# Mutating a nanobody against katanin p60

A glycine, the only amino acid without a side chain, sits among valine, tyrosine and glutamine residues on a helical surface of katanin p60 ATPase-containing subunit A1-like, from Eumetazoa. That surface is the target of the nanobody studied here.

Target sequence: MSANVAEICENTKMGREYALLGNYDTSLVYYQGVIQQIQKLLTSIKDPTRKQKWQQVRQEIATEYEHVKDISSTLASFKADNARSEYRSPLGGFHENEEPTRDPDVWPPPTPVEHR

Starting nanobody: QVQLVESGGGSVQAGGSLRLSCAASGQTSSIQAFGWFRQAPGKEREGVAALNVPIGTTYYADSVKGRFTVSLDNAKNTVYLQMNSLKPEDTALYYCAAGRRLSTKALDPGVYDYWGQGTQVTVSA

Modelled complex:
Amino acid sequence: MSANVAEICENTKMGREYALLGNYDTSLVYYQGVIQQIQKLLTSIKDPTRKQKWQQVRQEIATEYEHVKDISSTLASFKADNARSEYRSPLGGFHENEEPTRDPDVWPPPTPVEHR
Amino acid sequence: QVQLVESGGGSVQAGGSLRLSCAASGQTSSIQAFGWFRQAPGKEREGVAALNVPIGTTYYADSVKGRFTVSLDNAKNTVYLQMNSLKPEDTALYYCAAGRRLSTKALDPGVYDYWGQGTQVTVSA
């Protein structure tokens, strides 16, 4: 058959190990591959009981995949929020020249640390 | 550094088949993924099919599922795109791409590091 049960088991192990190491992108690729391998295996199974068991395994793997995907998305969202905080430091709409020539035509920037 | 050379393009009537090849050379042990992309005039480059190297996971655009097959000959460092039941809307310049990392977004051109020059596929009605 085109899909091998031993390969499915080994690739599932790899997917889990990469997730434990925090390499979620690689883990997710392995899980998608396992799901594809199980789908191929299912097309070759004729025994209804064995087919149902493998459908249950596929669902369990899909659930693990979604859990890892949720972790990865949550961490990516947290990192993006931190980056946006840094980039969203107030743009100084201030003019530096004190008083004389920059005055009323420019709304003053928020005064940063003006005096140390 | 990795070089990619596509071949196998040409003209064919609708319903026909073509097989594209992409030979990789250079630091090929660093390649973790291959992708096939296409660009028709006036359109953005779109992902067609992709394959990761370690496990053989495949990805296909909905428009080509069931008609196109991506495969890899590891011994020759050559990735193939078998295109069956071709339609005029498959007409495009087809590119091979290779990436150094795995991604579930395998049809996104932004995840690839190396690109071929492209081979033209023309499907006449």
């Amino acid at each position: 058959m085109s899909a091998n049960v031993a390969e499915i088991c080994e690739n599932t192990k790899m997917g889990r190990e990469y997730a434990l190491l925090g390499n979620y992108d690689t883990s997710l690729v392995y899980y998608q591959g396992v799901i594809q391998q199980i789908q191929k295996l299912l097309t070759s199974i004729k025994d209804p009981t064995r087919k149902q068991k493998w459908q249950q395994v596929r669902q369990e793997i899909a659930t693990e995949y979604e859990h890892v995907k949720d972790i990865s998305s949550t961490l990516a969202s947290f990192k993006a929020d931190n980056a946006r905080s840094e980039y969203r430091s107030p743009l100084g709409g201030f003019h530096e020249n004190e008083e004389p020539t920059r005055d009323p035509d420019v709304w003053p920037p928020p005064t940063p640390v003006e005096h140390r | 550094q990795v070089q990619l050379v596509e071949s196998g393009g040409g003209s064919v009537q609708a319903g026909g088949s073509l097989r594209l090849s992409c030979a990789a050379s250079g630091q090929t042990s660093s390649i973790q993924a291959f992708g096939w992309f296409r660009q028709a005039p006036g359109k953005e480059r779109e992902g067609v099919a992709a394959l990761n190297v370690p496990i053989g996971t495949t990805y296909y655009a909905d428009s080509v599922k069931g008609r196109f097959t991506v495969s890899l000959d590891n011994a020759k460092n050559t990735v193939y795109l078998q295109m069956n039941s071709l339609k005029p809307e498959d007409t495009a310049l087809y590119y091979c791409a290779a990436g150094r990392r795995l991604s579930t977004k395998a049809l996104d051109p932004g995840v690839y590091d190396y690109w071929g020059q492209g081979t033209q596929v023309t499907v006449s009605a």

All structures are computed, and each effect comes from comparing modelled interfaces rather than from measurement. Numbering is sequential along each chain, not by an antibody scheme.

The nanobody approaches with its CDR2 and CDR3 loops. Each mutant is built on, and compared with, the best design so far, called the template. Mutations are always in the nanobody, and target residues are marked as such.

## T58S and L102F

T58 in CDR2 hydrogen-bonds to target Q36 through both backbone and side chain. L102 in CDR3 rests on target T26 and V29. Does this mutant improve on the template?

Prediction: No, a large step backward. No reliable pose emerges. The phenyl ring may be too bulky, or serine may hold the loop less firmly, and this pair cannot separate the two.

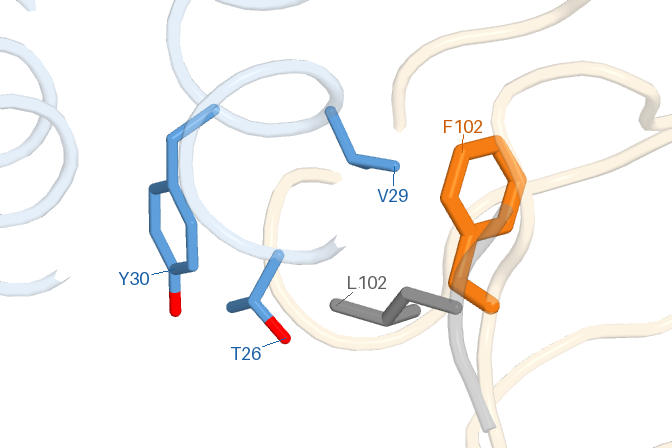
L102F laid onto the template's pose near target T26, V29 and Y30, with the old side chain gray, the new one orange and target residues blue. In every panel, a dashed line is a polar contact in that particular model; the discussion ignores those that don't recur across predictions.

## T104S

T104 in CDR3 lies against target L28, V29 and Q32. What is the effect of T104S on binding?

Prediction: Neutral. S104 keeps the L28 contact and hydrogen-bonds to target D25, but leaves V29 and Q32, while nanobody I55 loses target N11. The new bonds probably just offset the lost packing, and the template stays.

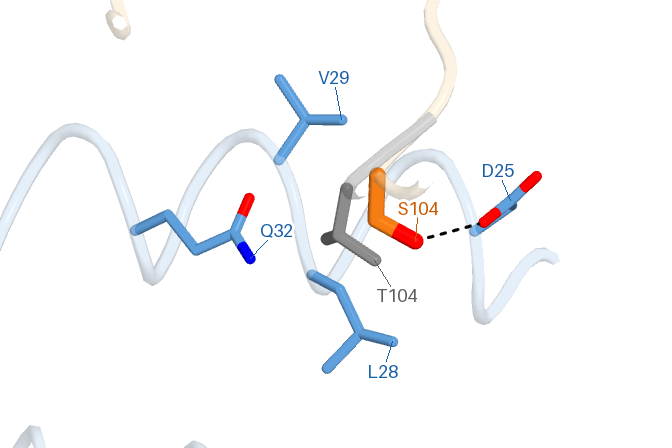
T104S with target D25, L28, V29 and Q32.

## P54D and T57S

In CDR2, P54 grazes target Y30. T57 packs against target Q32 and G33 and hydrogen-bonds to the backbone of target V29 and G33. Is this mutant affinity-enhancing, affinity-reducing or neutral?

Prediction: Strongly affinity-reducing. The model cannot place it with confidence. Serine keeps the hydroxyl, so the cause may be the missing methyl, or the exchange of a rigid proline for a charge.

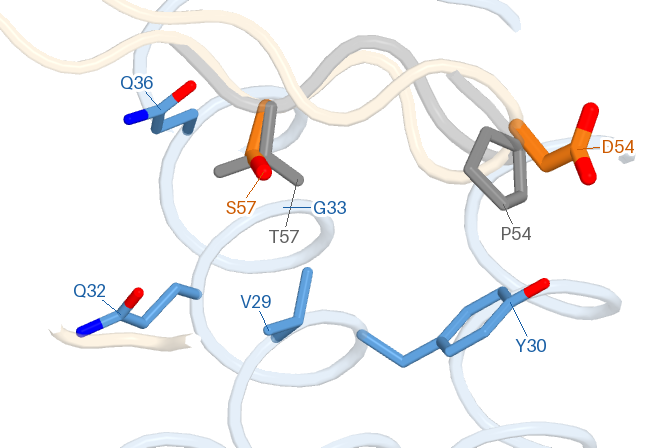
T57S and P54D laid onto the template's pose near target V29, Y30, Q32, G33 and Q36.

## I55H and L102Q

I55 in CDR2 touches target N11, V29 and Y30, and L102 covers target T26 and V29. Is the mutant an improvement?

Prediction: No, it is far worse. Its pose is uncertain. Both mutations bring polar groups to the greasy patch around target V29, where shedding water probably earns them little.

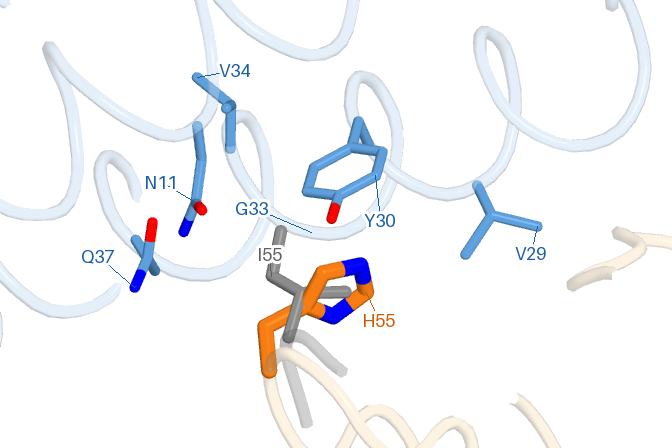
I55H with target N11, V29, Y30, G33, V34 and Q37.

## Y59L and S103D

Y59 in CDR2 lies on target Q32 and hydrogen-bonds to it. S103 in CDR3 only brushes target V29. What is the effect on binding?

Prediction: Negative. No dependable pose is found. Leucine lacks the flat ring and its hydroxyl, and aspartate puts a charge near a hydrophobic residue, so either could be responsible.

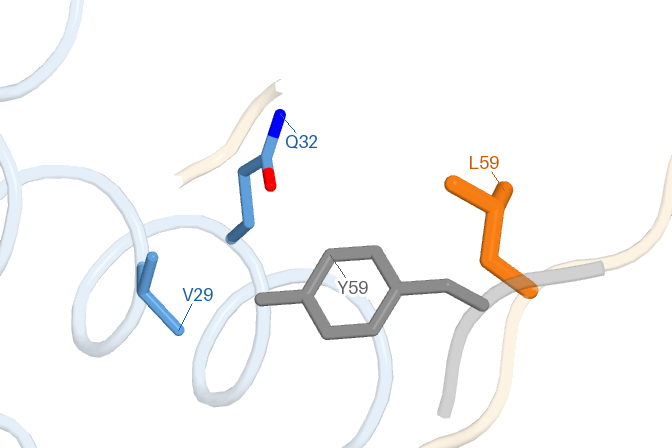
Y59L with target V29 and Q32.

## N52M and I55V

N52 in CDR2 sits against target V29, and I55 spans target N11, V29 and Y30. Do these mutations enhance affinity, reduce it or leave it alone?

Prediction: They enhance it greatly, and this mutant becomes the template. M52 packs on V29, while the shorter V55 keeps N11 and Y30 but releases V29. Methionine plausibly suits that hydrophobic neighbour better than an amide does, and valine may make room for it, but neither is tested alone.

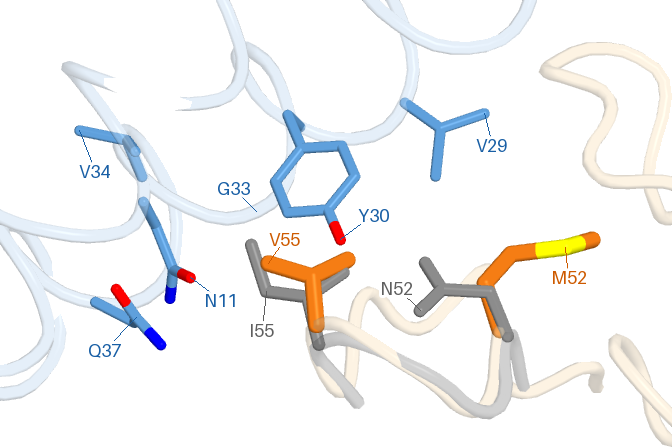
I55V and N52M with target N11, V29, Y30, G33, V34 and Q37.

## T57D

T57 lies over target Q32 and G33, bonded to the backbone of target V29 and G33. Does T57D improve on the template?

Prediction: No, a major setback. The complex has no trustworthy pose. Glycine leaves the helix backbone exposed to a close approach, and a carboxylate, normally unable to donate a hydrogen bond, probably cannot replace a hydroxyl there.

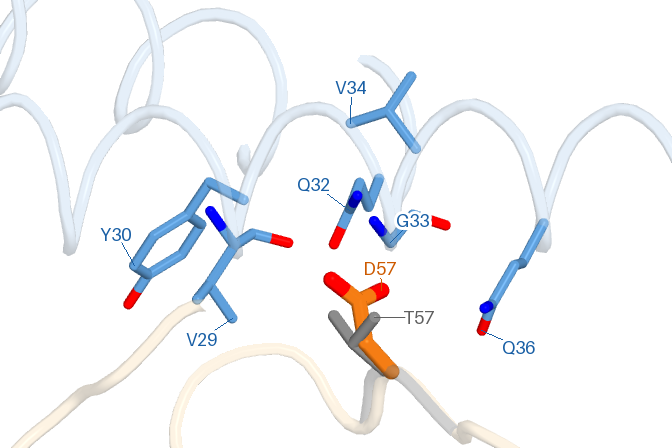
T57D laid onto the template's pose near target V29, Y30, Q32, G33, V34 and Q36.

## L102F

L102 contacts target T26 and V29, and this time its mutation comes alone. What does it do to binding?

Prediction: The effect is strongly negative. Again the pose is unresolved, so L102F is enough to disrupt this template without T58S. Both residues are hydrophobic, which points to size or shape as the problem.

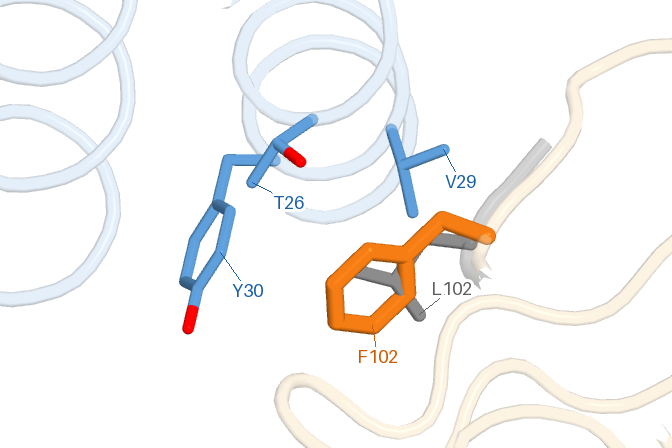
L102F laid onto the template's pose near target T26, V29 and Y30.

## T57K and S103N

T57 bonds to the target's helix backbone, while S103 skims target V29. How should this mutant be classified?

Prediction: Sharply affinity-reducing. No convincing arrangement appears. A long, charged lysine seems ill-suited to the close fit over target G33, though S103N may contribute.

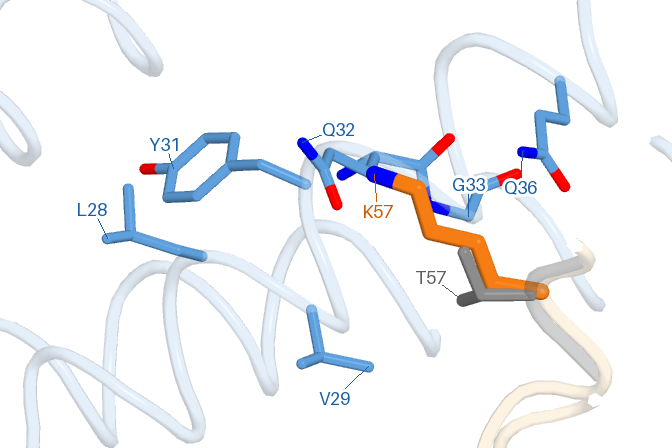
T57K laid onto the template's pose near target L28, V29, Y31, Q32, G33 and Q36.

## Y59N and S103A

Y59 offers target Q32 a ring and a hydrogen bond, and S103 is at the fringe of target V29. Is the mutant better than the template?

Prediction: No, much worse. N59 makes no lasting target contact, A103 still only grazes V29, and nanobody T104 loses its hold on V29. Asparagine is probably too short to stand in for tyrosine, although S103A is not cleared.

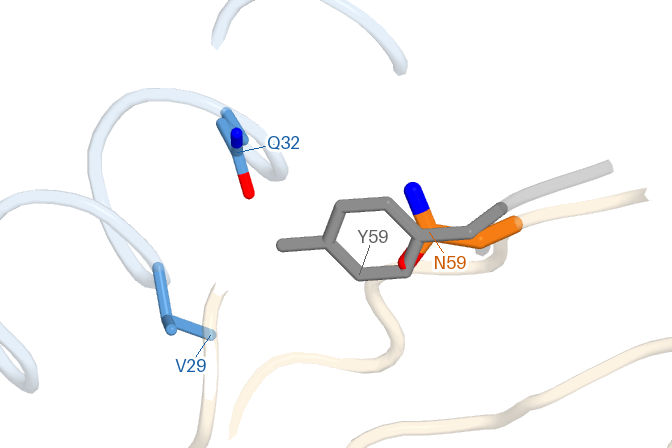
Y59N with target V29 and Q32.

## Y59K

Here the only residue changed is Y59, the partner of target Q32. What is the effect on binding?

Prediction: Strongly negative. K59 scarcely reaches Q32. Nanobody T57 loses both its backbone partners and its packing on Q32, and new contacts from P54 to target Y30 and T57 to target Q36 do not compensate. The ring seems to help seat the whole loop.

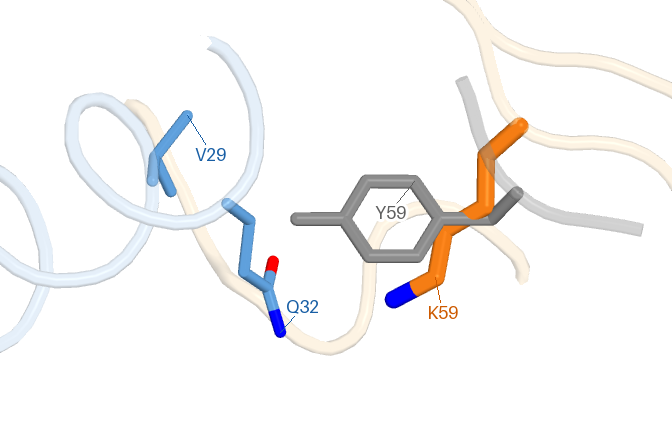
Y59K with target V29 and Q32.

## T57H

T57 covers target Q32 and G33 and bonds to the backbone of target V29 and G33. Is T57H affinity-enhancing, affinity-reducing or neutral?

Prediction: Affinity-reducing. H57 still packs on Q32 and G33 and adds packing and a hydrogen bond with target Q36, while nanobody V55 gains G33. However, the bonds to the target backbone disappear, as does the bond from T58's backbone to Q36. Those bonds appear to be worth more than the added contacts.

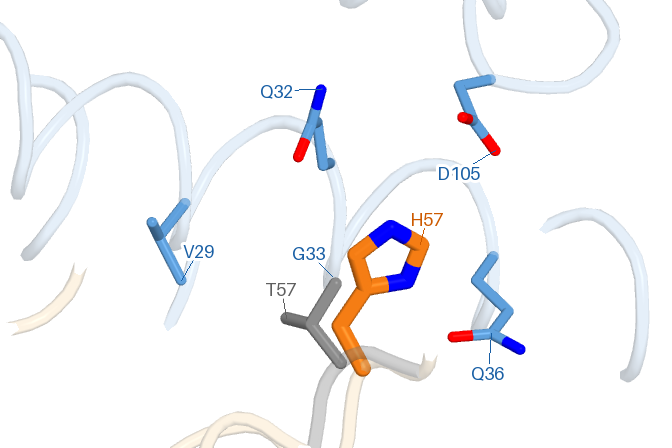
T57H with target V29, Q32, G33, Q36 and D105.

## S103L

S103 makes only glancing contact with target V29. Does leucine improve on it?

Prediction: No, a step backward. L103 engages V29 no better, and neighbouring T104 loses target Q32. The extra bulk may disturb CDR3 without burying useful surface.

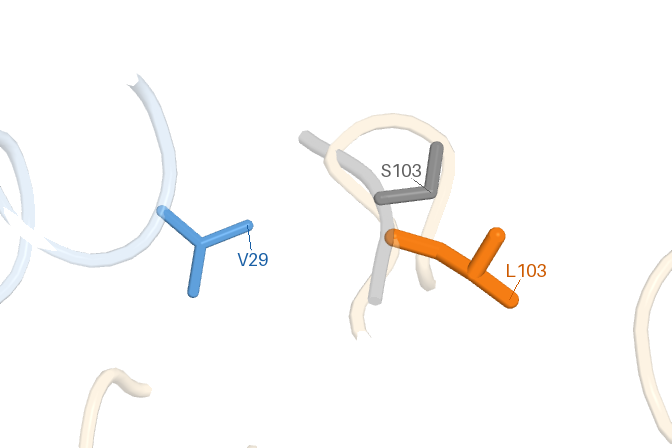
S103L with target V29.

## Q32K and Y59F

The nanobody's own Q32, in CDR1, has no stable target contact. Y59 packs on and hydrogen-bonds to the target's Q32. What is the effect on binding?

Prediction: Positive, and the mutant becomes the template. F59 keeps the packing without the hydrogen bond, K32 stays clear of the target, and nanobody T104 loses target Q32. An aromatic ring appears sufficient at 59, but the contacts do not explain the gain.

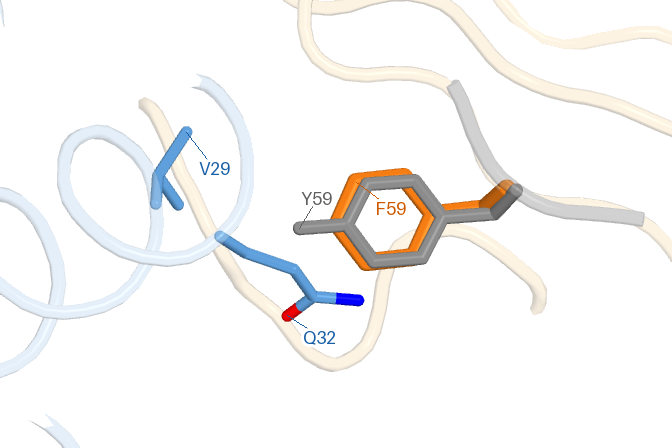
Y59F with target V29 and Q32.

## V55D and G56N

In this template, V55 rests on target Y30, and G56 in CDR2 lightly touches target Q36. Which class does the mutant fall into?

Prediction: Heavily affinity-reducing. The model settles on no clear pose. Burying a charge against Y30 is probably costly, and replacing glycine may strain the loop.

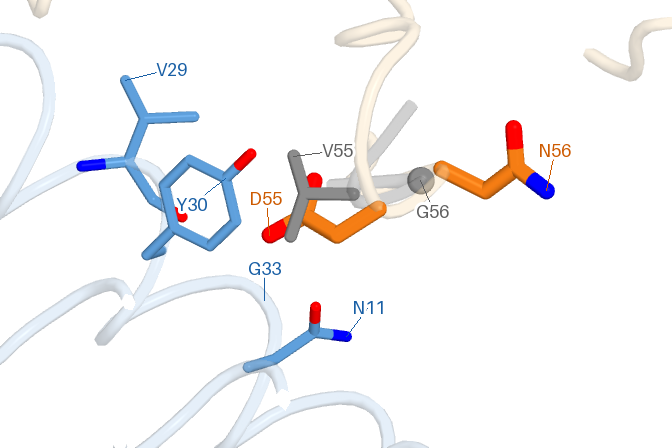
V55D and G56N laid onto the template's pose near target N11, V29, Y30 and G33.

## G56L and T104N

G56 sits at the edge of target Q36, and T104 packs against target L28 and V29. Is this an improvement?

Prediction: No, a step backward. L56 still hardly meets Q36, and N104 keeps L28 but loses V29. Serine also gives up V29 at no net cost, so the difference may lie in asparagine's lack of bonds to target D25, or in G56L.

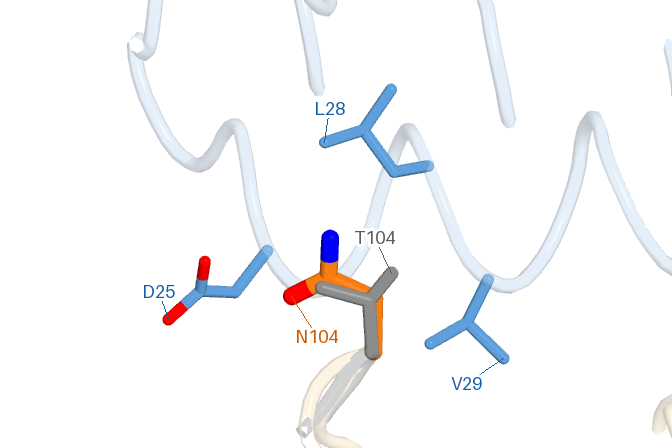
T104N with target D25, L28 and V29, the template laid onto the mutant's pose.

## V55K and T58N

V55 contacts target Y30, and T58 hydrogen-bonds to target Q36. What happens to binding?

Prediction: The effect is strongly negative, with no credible pose. Histidine, aspartate and lysine at 55 all appear in much poorer mutants, suggesting a preference for nonpolar residues, though each comes with a second mutation.

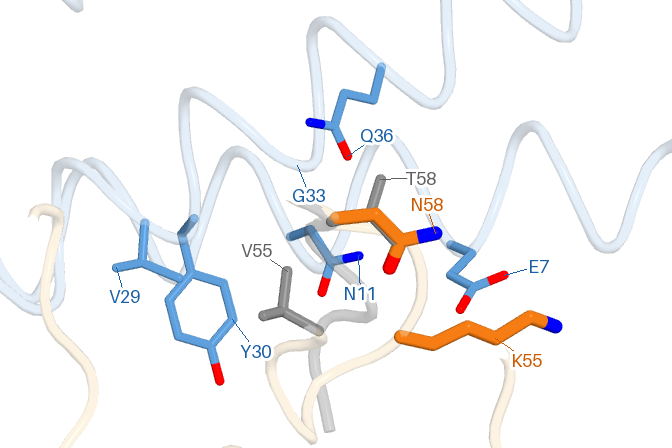
V55K and T58N laid onto the template's pose near target E7, N11, V29, Y30, G33 and Q36.

## F59Y

F59 packs against target Q32. Is restoring tyrosine affinity-enhancing, affinity-reducing or neutral?

Prediction: Affinity-enhancing, and this mutant becomes the template. Y59 regains the hydrogen bond to Q32 and the pose shifts, so the hydroxyl probably helps. With Y59F undone, the earlier gain points to nanobody Q32K, through an effect the contacts do not reveal.

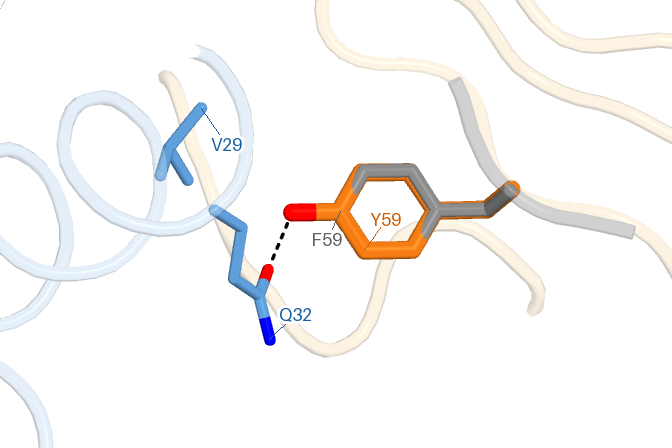
F59Y with target V29 and Q32.

## What this target wants

The best design carries Q32K, N52M and I55V. It has a confidently modelled interface and is predicted to bind far better than the start.

Final nanobody: QVQLVESGGGSVQAGGSLRLSCAASGQTSSIKAFGWFRQAPGKEREGVAALMVPVGTTYYADSVKGRFTVSLDNAKNTVYLQMNSLKPEDTALYYCAAGRRLSTKALDPGVYDYWGQGTQVTVSA

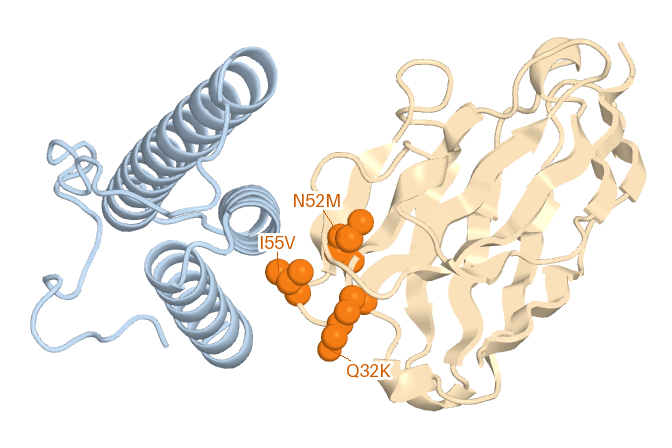
The final complex, with the target pale blue, the nanobody pale orange and side chains that differ from the start as orange spheres.

The predictions favor nonpolar side chains of moderate size around target V29 and Y30. M52 covers V29, and L102 packs on target T26, V29 and Y30. V55 meets target N11 and Y30, and in the final pose its backbone bonds to target Q37.

They also favor precise polar contacts along the helix. T57 fits over target G33 and bonds to the backbone, T58 bonds to target Q36, and Y59 gives target Q32 both a ring and a hydroxyl. Position 104, against target L28, accepts threonine or serine. Lysine at nanobody position 32 appears to help indirectly.

The clearest things to avoid, according to single mutations, are aspartate or histidine at 57, lysine at 59, phenylalanine at 102 and leucine at 103. Paired mutations argue less firmly against polar or charged residues at 55, other non-aromatic residues at 59, and replacing P54, G56 or T58.